Client: My target is a bacterial sensory transduction regulator from Alphaproteobacteria: MTTLIADDSIATESNPLDLVEDLANANDWVYDRQDDELTAAVTGGYCEYQLRFFWREEERVLQVACVFDGRVPEAKRAAVYETLGLINERLWLGHFEMWCDEGLLMYRHATIADEEGCGLSGHHLAVMVETALSECERFYPVFQFVVWAGKTPREALDAAMLETMGEA

My starting design is an 85-residue minibinder: SSAIEVLQEAIREGGGEVVQRIERKDDGSVVFIFIVEYEGRTYVFDFEFSKKEIEDPDYDLDKVMELMSKLVKRKVAEIVRELRQ

Backbone model:
Amino acid sequence: MTTLIADDSIATESNPLDLVEDLANANDWVYDRQDDELTAAVTGGYCEYQLRFFWREEERVLQVACVFDGRVPEAKRAAVYETLGLINERLWLGHFEMWCDEGLLMYRHATIADEEGCGLSGHHLAVMVETALSECERFYPVFQFVVWAGKTPREALDAAMLETMGEA
Amino acid sequence: SSAIEVLQEAIREGGGEVVQRIERKDDGSVVFIFIVEYEGRTYVFDFEFSKKEIEDPDYDLDKVMELMSKLVKRKVAEIVRELRQ
């Protein structure tokens, strides 16, 4: 009987950032990888997003953040905080947040890779990233109506929930 | 070219047309109206801004116009996809 529990050397699971690199190459993104972090630039419909991936080996957690271009002015940060609450109640996965010292606004989502490696595939990663980009595209206008159009958070959400008169 | 011109070209490439109108209300508010014609159908999108909102120190008409144009473009694309199903 071969002893199956010997030491850390039997942990053979790959770093999921290898899959992130594959995704970035397949989409021709400009990216930079440093150990357990990867940053990629992705052109969106409203701005250039910065995708940031963080791998925490001990916890086996992969985080994706999709960061908006620019900074929220200090005068608008209170309104943006209220906007986060209104938007996040509409999300099934992940959340939006703002880093208070910098005014950086982003979507963030995390997943856990199990020890057997079956919890994260290239497809799973692609869905995570597609969701992040899709939610950023969906809600970017809401945040920007608050910032550049002086709308209250509720008004900004209503403005971005554009309704068609297509029966005319 | 302006944001509206970019929108007009994008919609025209998709087989439609868009016209923007601006209306001012008695209370000082402004309504931007986008009228889109596509495959014999008319779609109307409007955005209203109060006088207080327009006078906000951070108000940026160029960025707001860009946002409205991109929202209209996105909604038209959604409509086109639904019509093709």

How does it sit?

Consultant: Its third strand and third helix lie against the target around Tyr46, Pro141, Phe145, Trp148 and Leu162. Its second helix and the following loop meet target Lys76, Ala149 and Lys151. All structures and binding effects here are computed, not measured. Each trial makes one mutation in the template, meaning the best design so far.

Client: The first trial changes phenylalanine 45 to isoleucine, on the third strand against target Leu162 and Thr164. Does the variant bind less or more avidly?

Consultant: About equally avidly, by prediction. Isoleucine keeps target Leu162 and trades Thr164 for Met165, so the aromatic ring seems dispensable. The template stays.

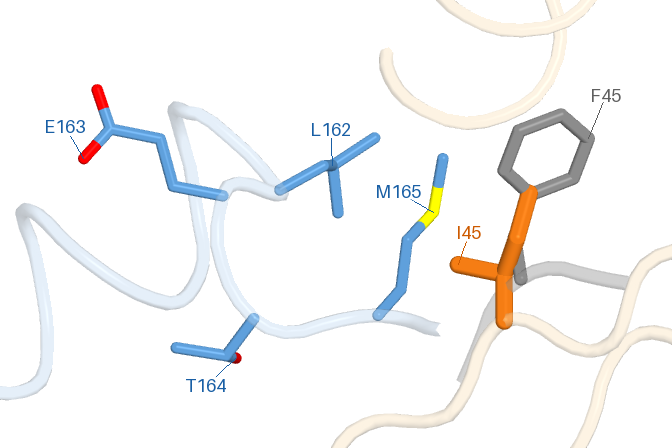
Phenylalanine 45 (gray) to isoleucine (orange), with target Leu162, Thr164 and Met165 in blue. Only one of the repeated predictions is pictured each time, with dashes for its possible hydrogen bonds; some don't hold up in repeat predictions, and the text doesn't count them.

Client: On that strand, binder Tyr43 only grazes target Thr164 and Gly166. Does tyrosine 43 to leucine make the binder less sticky?

Consultant: No, it is predicted to be about as sticky. Leucine just brushes target Gly166, and probably neither side chain contributes much. Tyrosine stays.

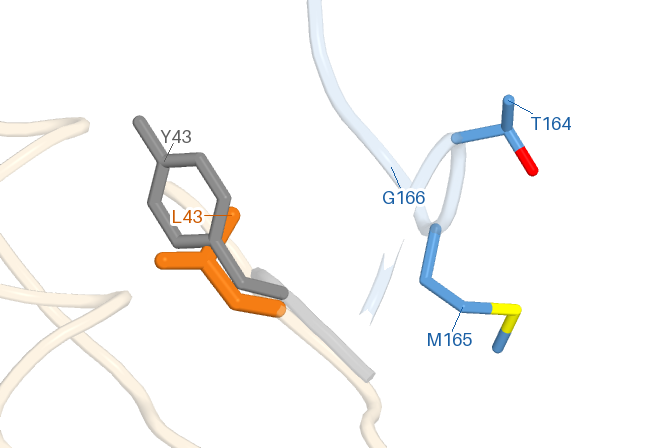
Tyrosine 43 to leucine, with target Thr164, Met165 and Gly166.

Client: Binder Leu67, on the third helix, rests against target Tyr46, Tyr140, Pro141, Gln144 and Trp148. With leucine 67 to lysine, does it hold on any differently?

Consultant: Yes, its predicted hold is far weaker, and leucine stays. No reliable bound arrangement emerges, so new contacts are unknown. Burying a charge in this largely nonpolar patch is the likely cost.

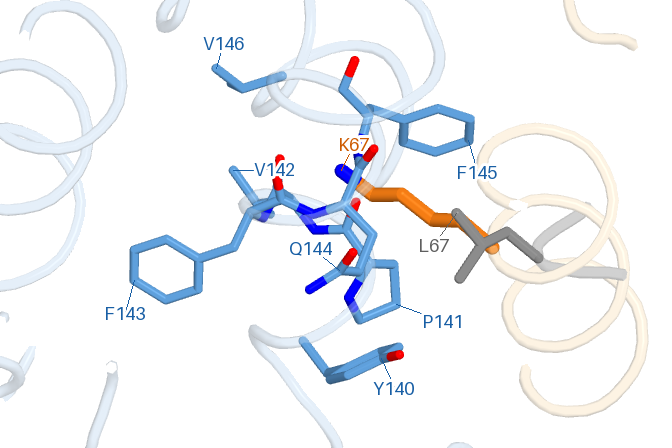
Leucine 67 to lysine, overlaid on the template's pose, with target Tyr140 through Val146.

Client: Further along that helix, binder Arg74 hydrogen-bonds to the backbone of target Glu137. Is binding less or more avid with arginine 74 to leucine?

Consultant: Far more avid in the prediction, and this becomes the template. Leucine settles against target Gly45 and Tyr46, while binder Lys70 moves its hydrogen bond from the backbone of the first to that of the second. Covering this surface with a nonpolar side chain is apparently worth more than arginine's hydrogen bond.

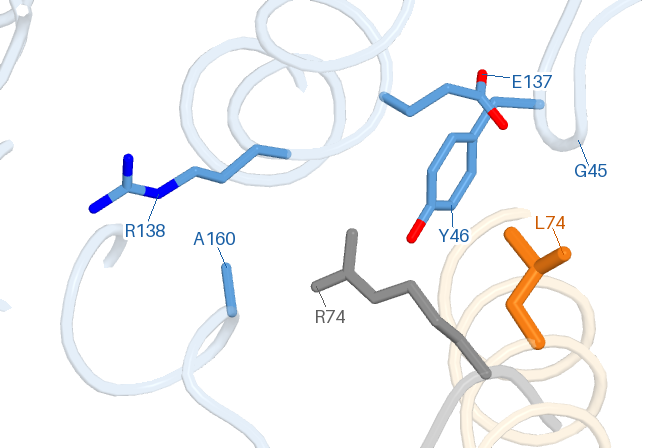
Arginine 74 to leucine, with target Gly45, Tyr46 and Glu137.

Client: In the loop, binder Asp56 forms a salt bridge with target Lys76 and touches Gly150. Is the binder less sticky with aspartate 56 to proline?

Consultant: Yes, it is predicted to be far less sticky, with no trustworthy placement on the target. Proline removes the charge and restricts the backbone, and either could be responsible. Aspartate stays.

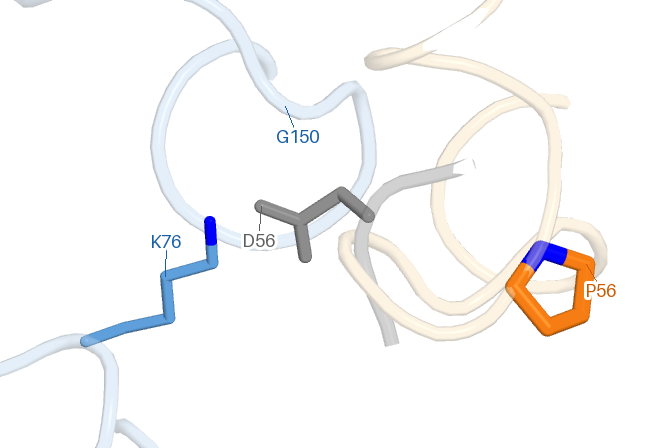
Aspartate 56 to proline, overlaid on the template's pose, with target Lys76 and Gly150.

Client: Binder Phe49, on the third strand, contacts target Phe145, Ala149 and Lys151. Does phenylalanine 49 to methionine alter the hold?

Consultant: Yes, the modelled binder loses hold, so phenylalanine stays. Methionine keeps only target Ala149, suggesting that a flexible chain fills this space less well than a broad ring. Binder Ile4 and Ile11 gain contacts elsewhere, apparently without compensating.

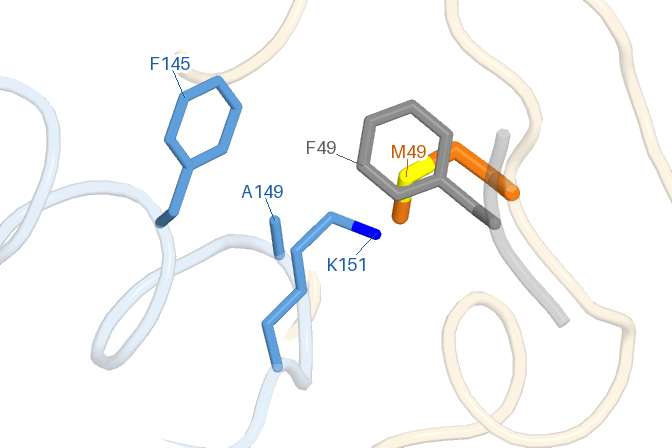
Phenylalanine 49 to methionine, with target Phe145, Ala149 and Lys151.

Client: On the second helix, binder Glu53 touches target Gly150, forms a salt bridge with Lys151 and lies near the like-charged Glu155. Does glutamate 53 to isoleucine give less or more avid binding?

Consultant: Far less avid, as computed, and the template is unchanged. Isoleucine lies against target Ala149 and Gly150 but cannot pair with Lys151. This spot seems to need a polar partner.

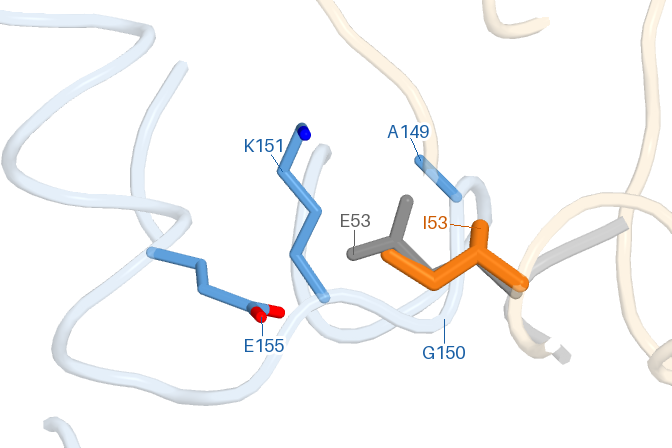
Glutamate 53 to isoleucine, with target Ala149, Gly150, Lys151 and Glu155.

Client: Binder Arg41, on the third strand, has no lasting target contact. Does arginine 41 to lysine reduce stickiness?

Consultant: No, predicted stickiness is about equal. Lysine keeps the charge and is similarly unengaged, so the target probably sees little difference. Arginine stays.

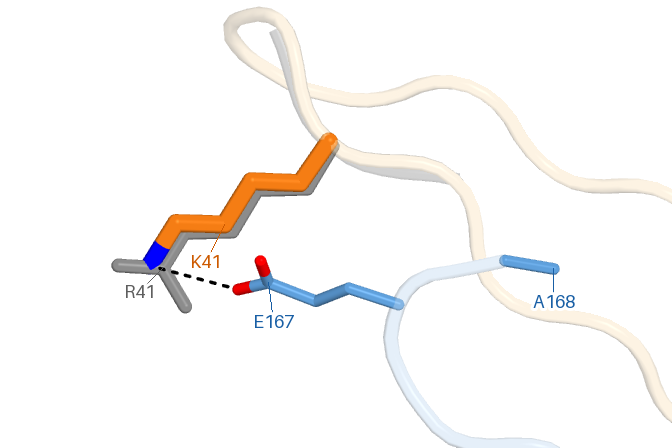
Arginine 41 to lysine, with target Glu167 and Ala168.

Client: Its neighbor, binder Thr42, also lacks a regular partner. If we change threonine 42 to arginine, is the hold any different?

Consultant: Not really; the expected hold is as before. Arginine skims Gly166 and Glu167 in the target's tail, presumably too lightly to matter. Threonine stays.

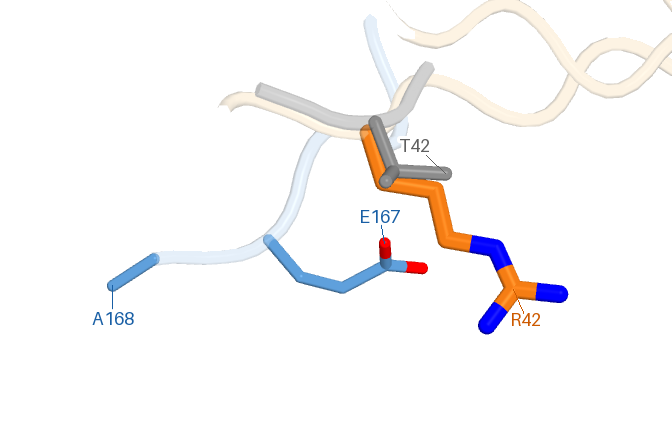
Threonine 42 to arginine, with target Glu167 and Ala168.

Client: Lysine 51 to glutamate reverses a charge on the second helix, where lysine makes no consistent target contact. Does it bind less or more avidly?

Consultant: About equally avidly in the model. Glutamate finds no partner either, which may explain why the sign of the charge matters so little. Lysine stays.

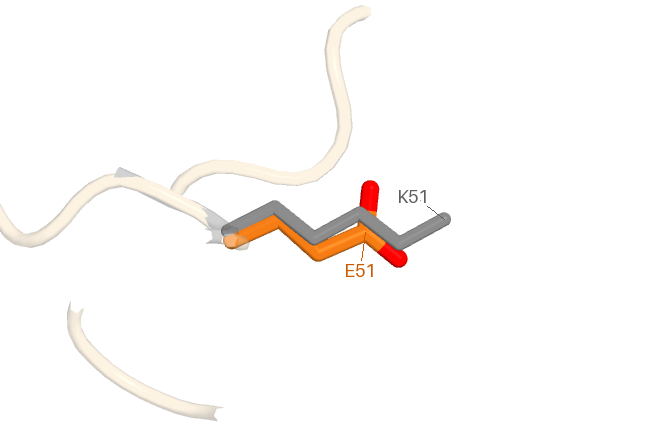
Lysine 51 to glutamate, with no target residue near enough to draw.

Client: Binder Tyr59, in the loop, leans on target Ala149. Does tyrosine 59 to phenylalanine leave it less sticky?

Consultant: No, about equally sticky, by prediction. The ring still meets target Ala149, so the hydroxyl appears unnecessary. Binder Val44 loses contact with target Met165 at no evident cost. Tyrosine stays.

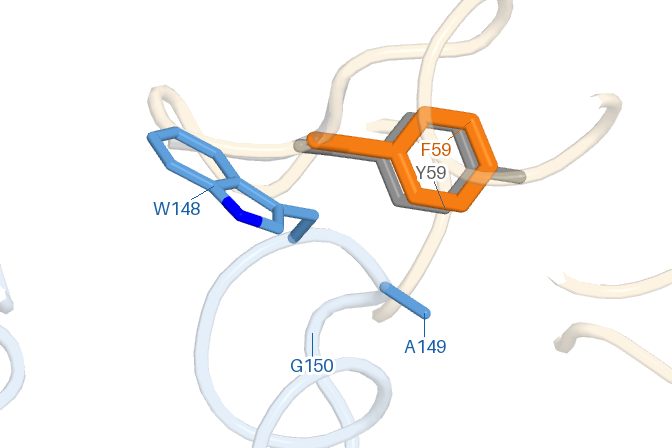
Tyrosine 59 to phenylalanine, with target Trp148, Ala149 and Gly150.

Client: Back at binder Glu53, paired with target Lys151 and close to Glu155, does glutamate 53 to asparagine change the hold?

Consultant: Yes, it is predicted to hold on better, and this becomes the template. Asparagine hydrogen-bonds to target Lys151, Glu155 and the backbone of Gly150. Its short amide can both donate and accept hydrogen bonds, which plausibly suits this mixed polar surface.

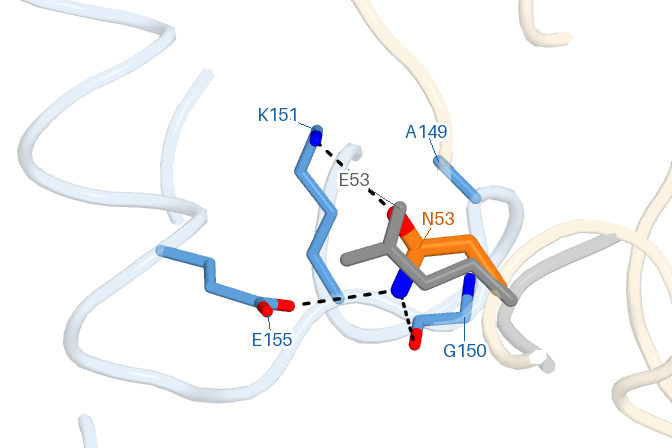
Glutamate 53 to asparagine, with target Gly150, Lys151 and Glu155.

Client: With binder Asn53 making those hydrogen bonds, does asparagine 53 to aspartate make binding less or more avid?

Consultant: Computed binding is about equally avid, so asparagine stays. Aspartate restores the salt bridge to target Lys151 and the like charge near Glu155, which now pairs with binder Lys52. A negative charge is thus tolerated, and a short polar side chain may matter more than neutrality.

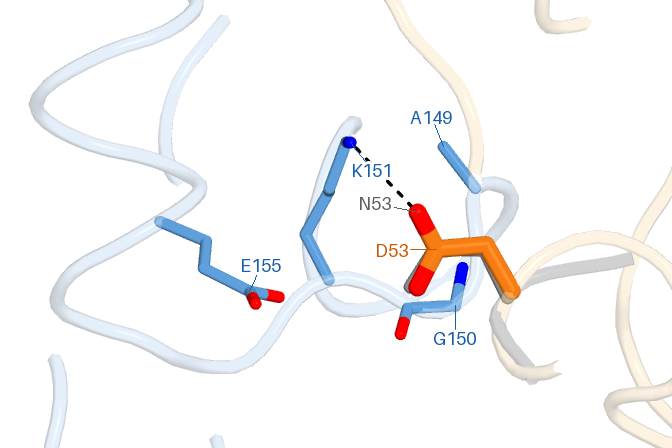
Asparagine 53 to aspartate, with target Gly150, Lys151 and Glu155.

Client: Binder Leu71, on the third helix, sits among target Tyr46, Pro141, Phe145 and Leu162. Does leucine 71 to methionine make it less sticky?

Consultant: No, the prediction is that it becomes stickier, and methionine joins the template. It keeps those partners and adds target Ala160, although binder Met68 loses touch with target Phe145. The longer, unbranched chain probably fits this nonpolar surface more closely.

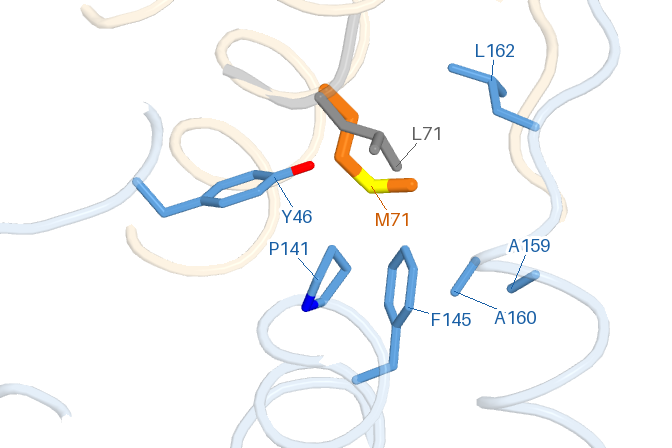
Leucine 71 to methionine, with target Tyr46, Pro141, Phe145, Ala160 and Leu162.

Client: Binder Leu67 now touches target Tyr46, Pro141, Gln144 and Phe145. With leucine 67 to valine, does it hold on differently?

Consultant: Not really; the modelled hold is much the same, and leucine stays. Valine gives up target Tyr46 but keeps the others, and binder Met68 regains target Phe145. Set beside the lysine result, this suggests that nonpolar character counts for more than exact size.

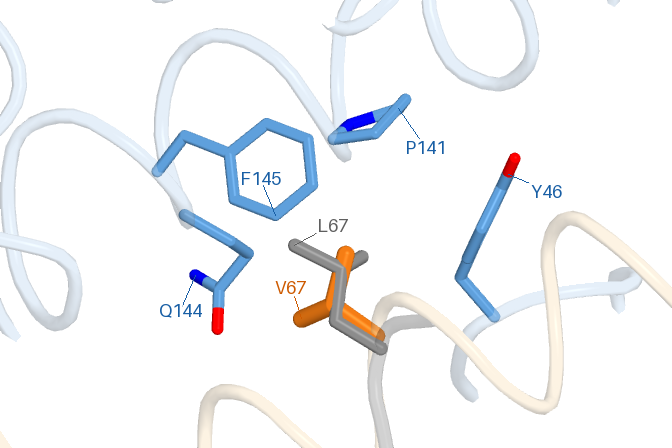
Leucine 67 to valine, with target Tyr46, Pro141, Gln144 and Phe145.

Client: Binder Leu74 covers target Gly45 and Tyr46. With leucine 74 to aspartate, is binding less or more avid?

Consultant: Less avid, by prediction, so leucine stays. Aspartate loses that packing and puts a negative charge near target Glu137. Both effects may contribute.

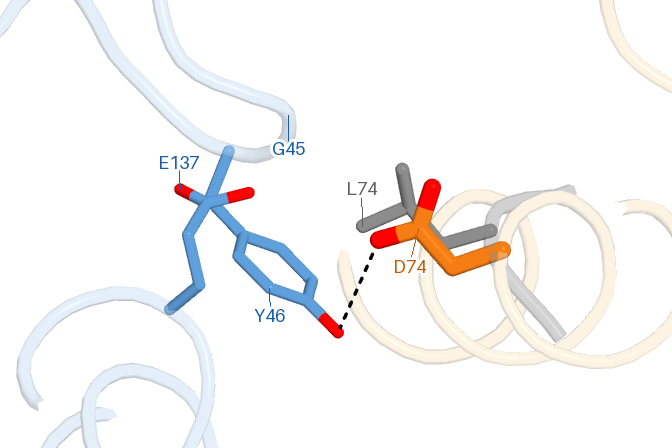
Leucine 74 to aspartate, with target Gly45, Tyr46 and Glu137.

Client: Binder Met71 contacts target Tyr46, Pro141, Phe145, Ala160 and Leu162. Does methionine 71 to glutamate affect the hold?

Consultant: Yes, the predicted hold weakens greatly, and methionine stays. Glutamate keeps only target Tyr46 and Phe145. The binder shifts, and its Phe45, Phe47 and Lys75 all lose target Leu162. A carboxylate is costly to strip of water, which likely unsettles the surrounding packing.

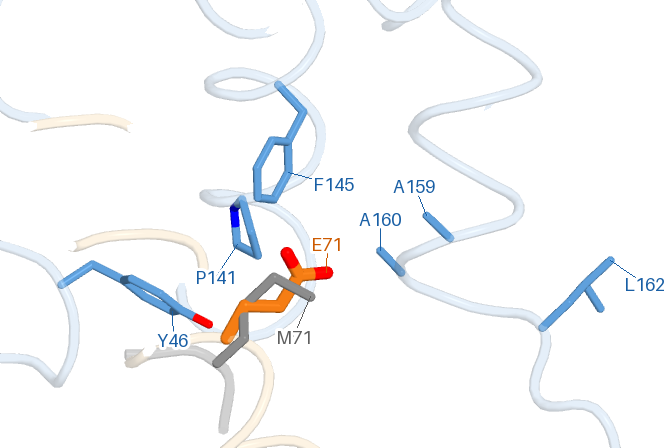
Methionine 71 to glutamate, with target Tyr46, Pro141, Phe145, Ala160 and Leu162.

Client: Which design comes out best overall?

Consultant: The one combining arginine 74 to leucine, glutamate 53 to asparagine and leucine 71 to methionine. It is predicted to bind far better than the start, with a confidently modelled interface: SSAIEVLQEAIREGGGEVVQRIERKDDGSVVFIFIVEYEGRTYVFDFEFSKKNIEDPDYDLDKVMELMSKMVKLKVAEIVRELRQ

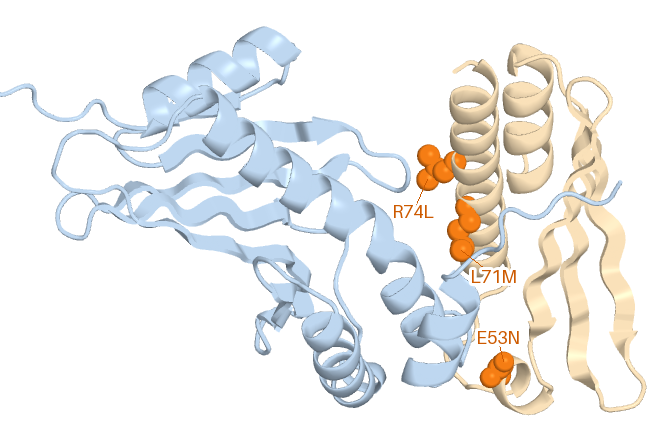
The final complex, with the target pale blue, the binder pale orange and the mutated side chains as orange spheres.

Client: What does this target want from a binder?

Consultant: The predictions favor a nonpolar face on the binder's third helix: leucine or valine at 67, methionine at 71 and leucine at 74, together covering target Tyr46, Pro141 and Phe145. On the third strand, they prefer phenylalanine to methionine at 49, while 45 accepts phenylalanine or isoleucine against target Leu162.

Around that core they favor short polar side chains: asparagine or aspartate at binder position 53, facing target Lys151, and the existing aspartate at 56, facing target Lys76. The mutations tried at binder positions 41, 42, 43, 51 and 59 make little predicted difference. The things to avoid are charges on the nonpolar helix face, a nonpolar side chain such as isoleucine at 53, and proline at 56.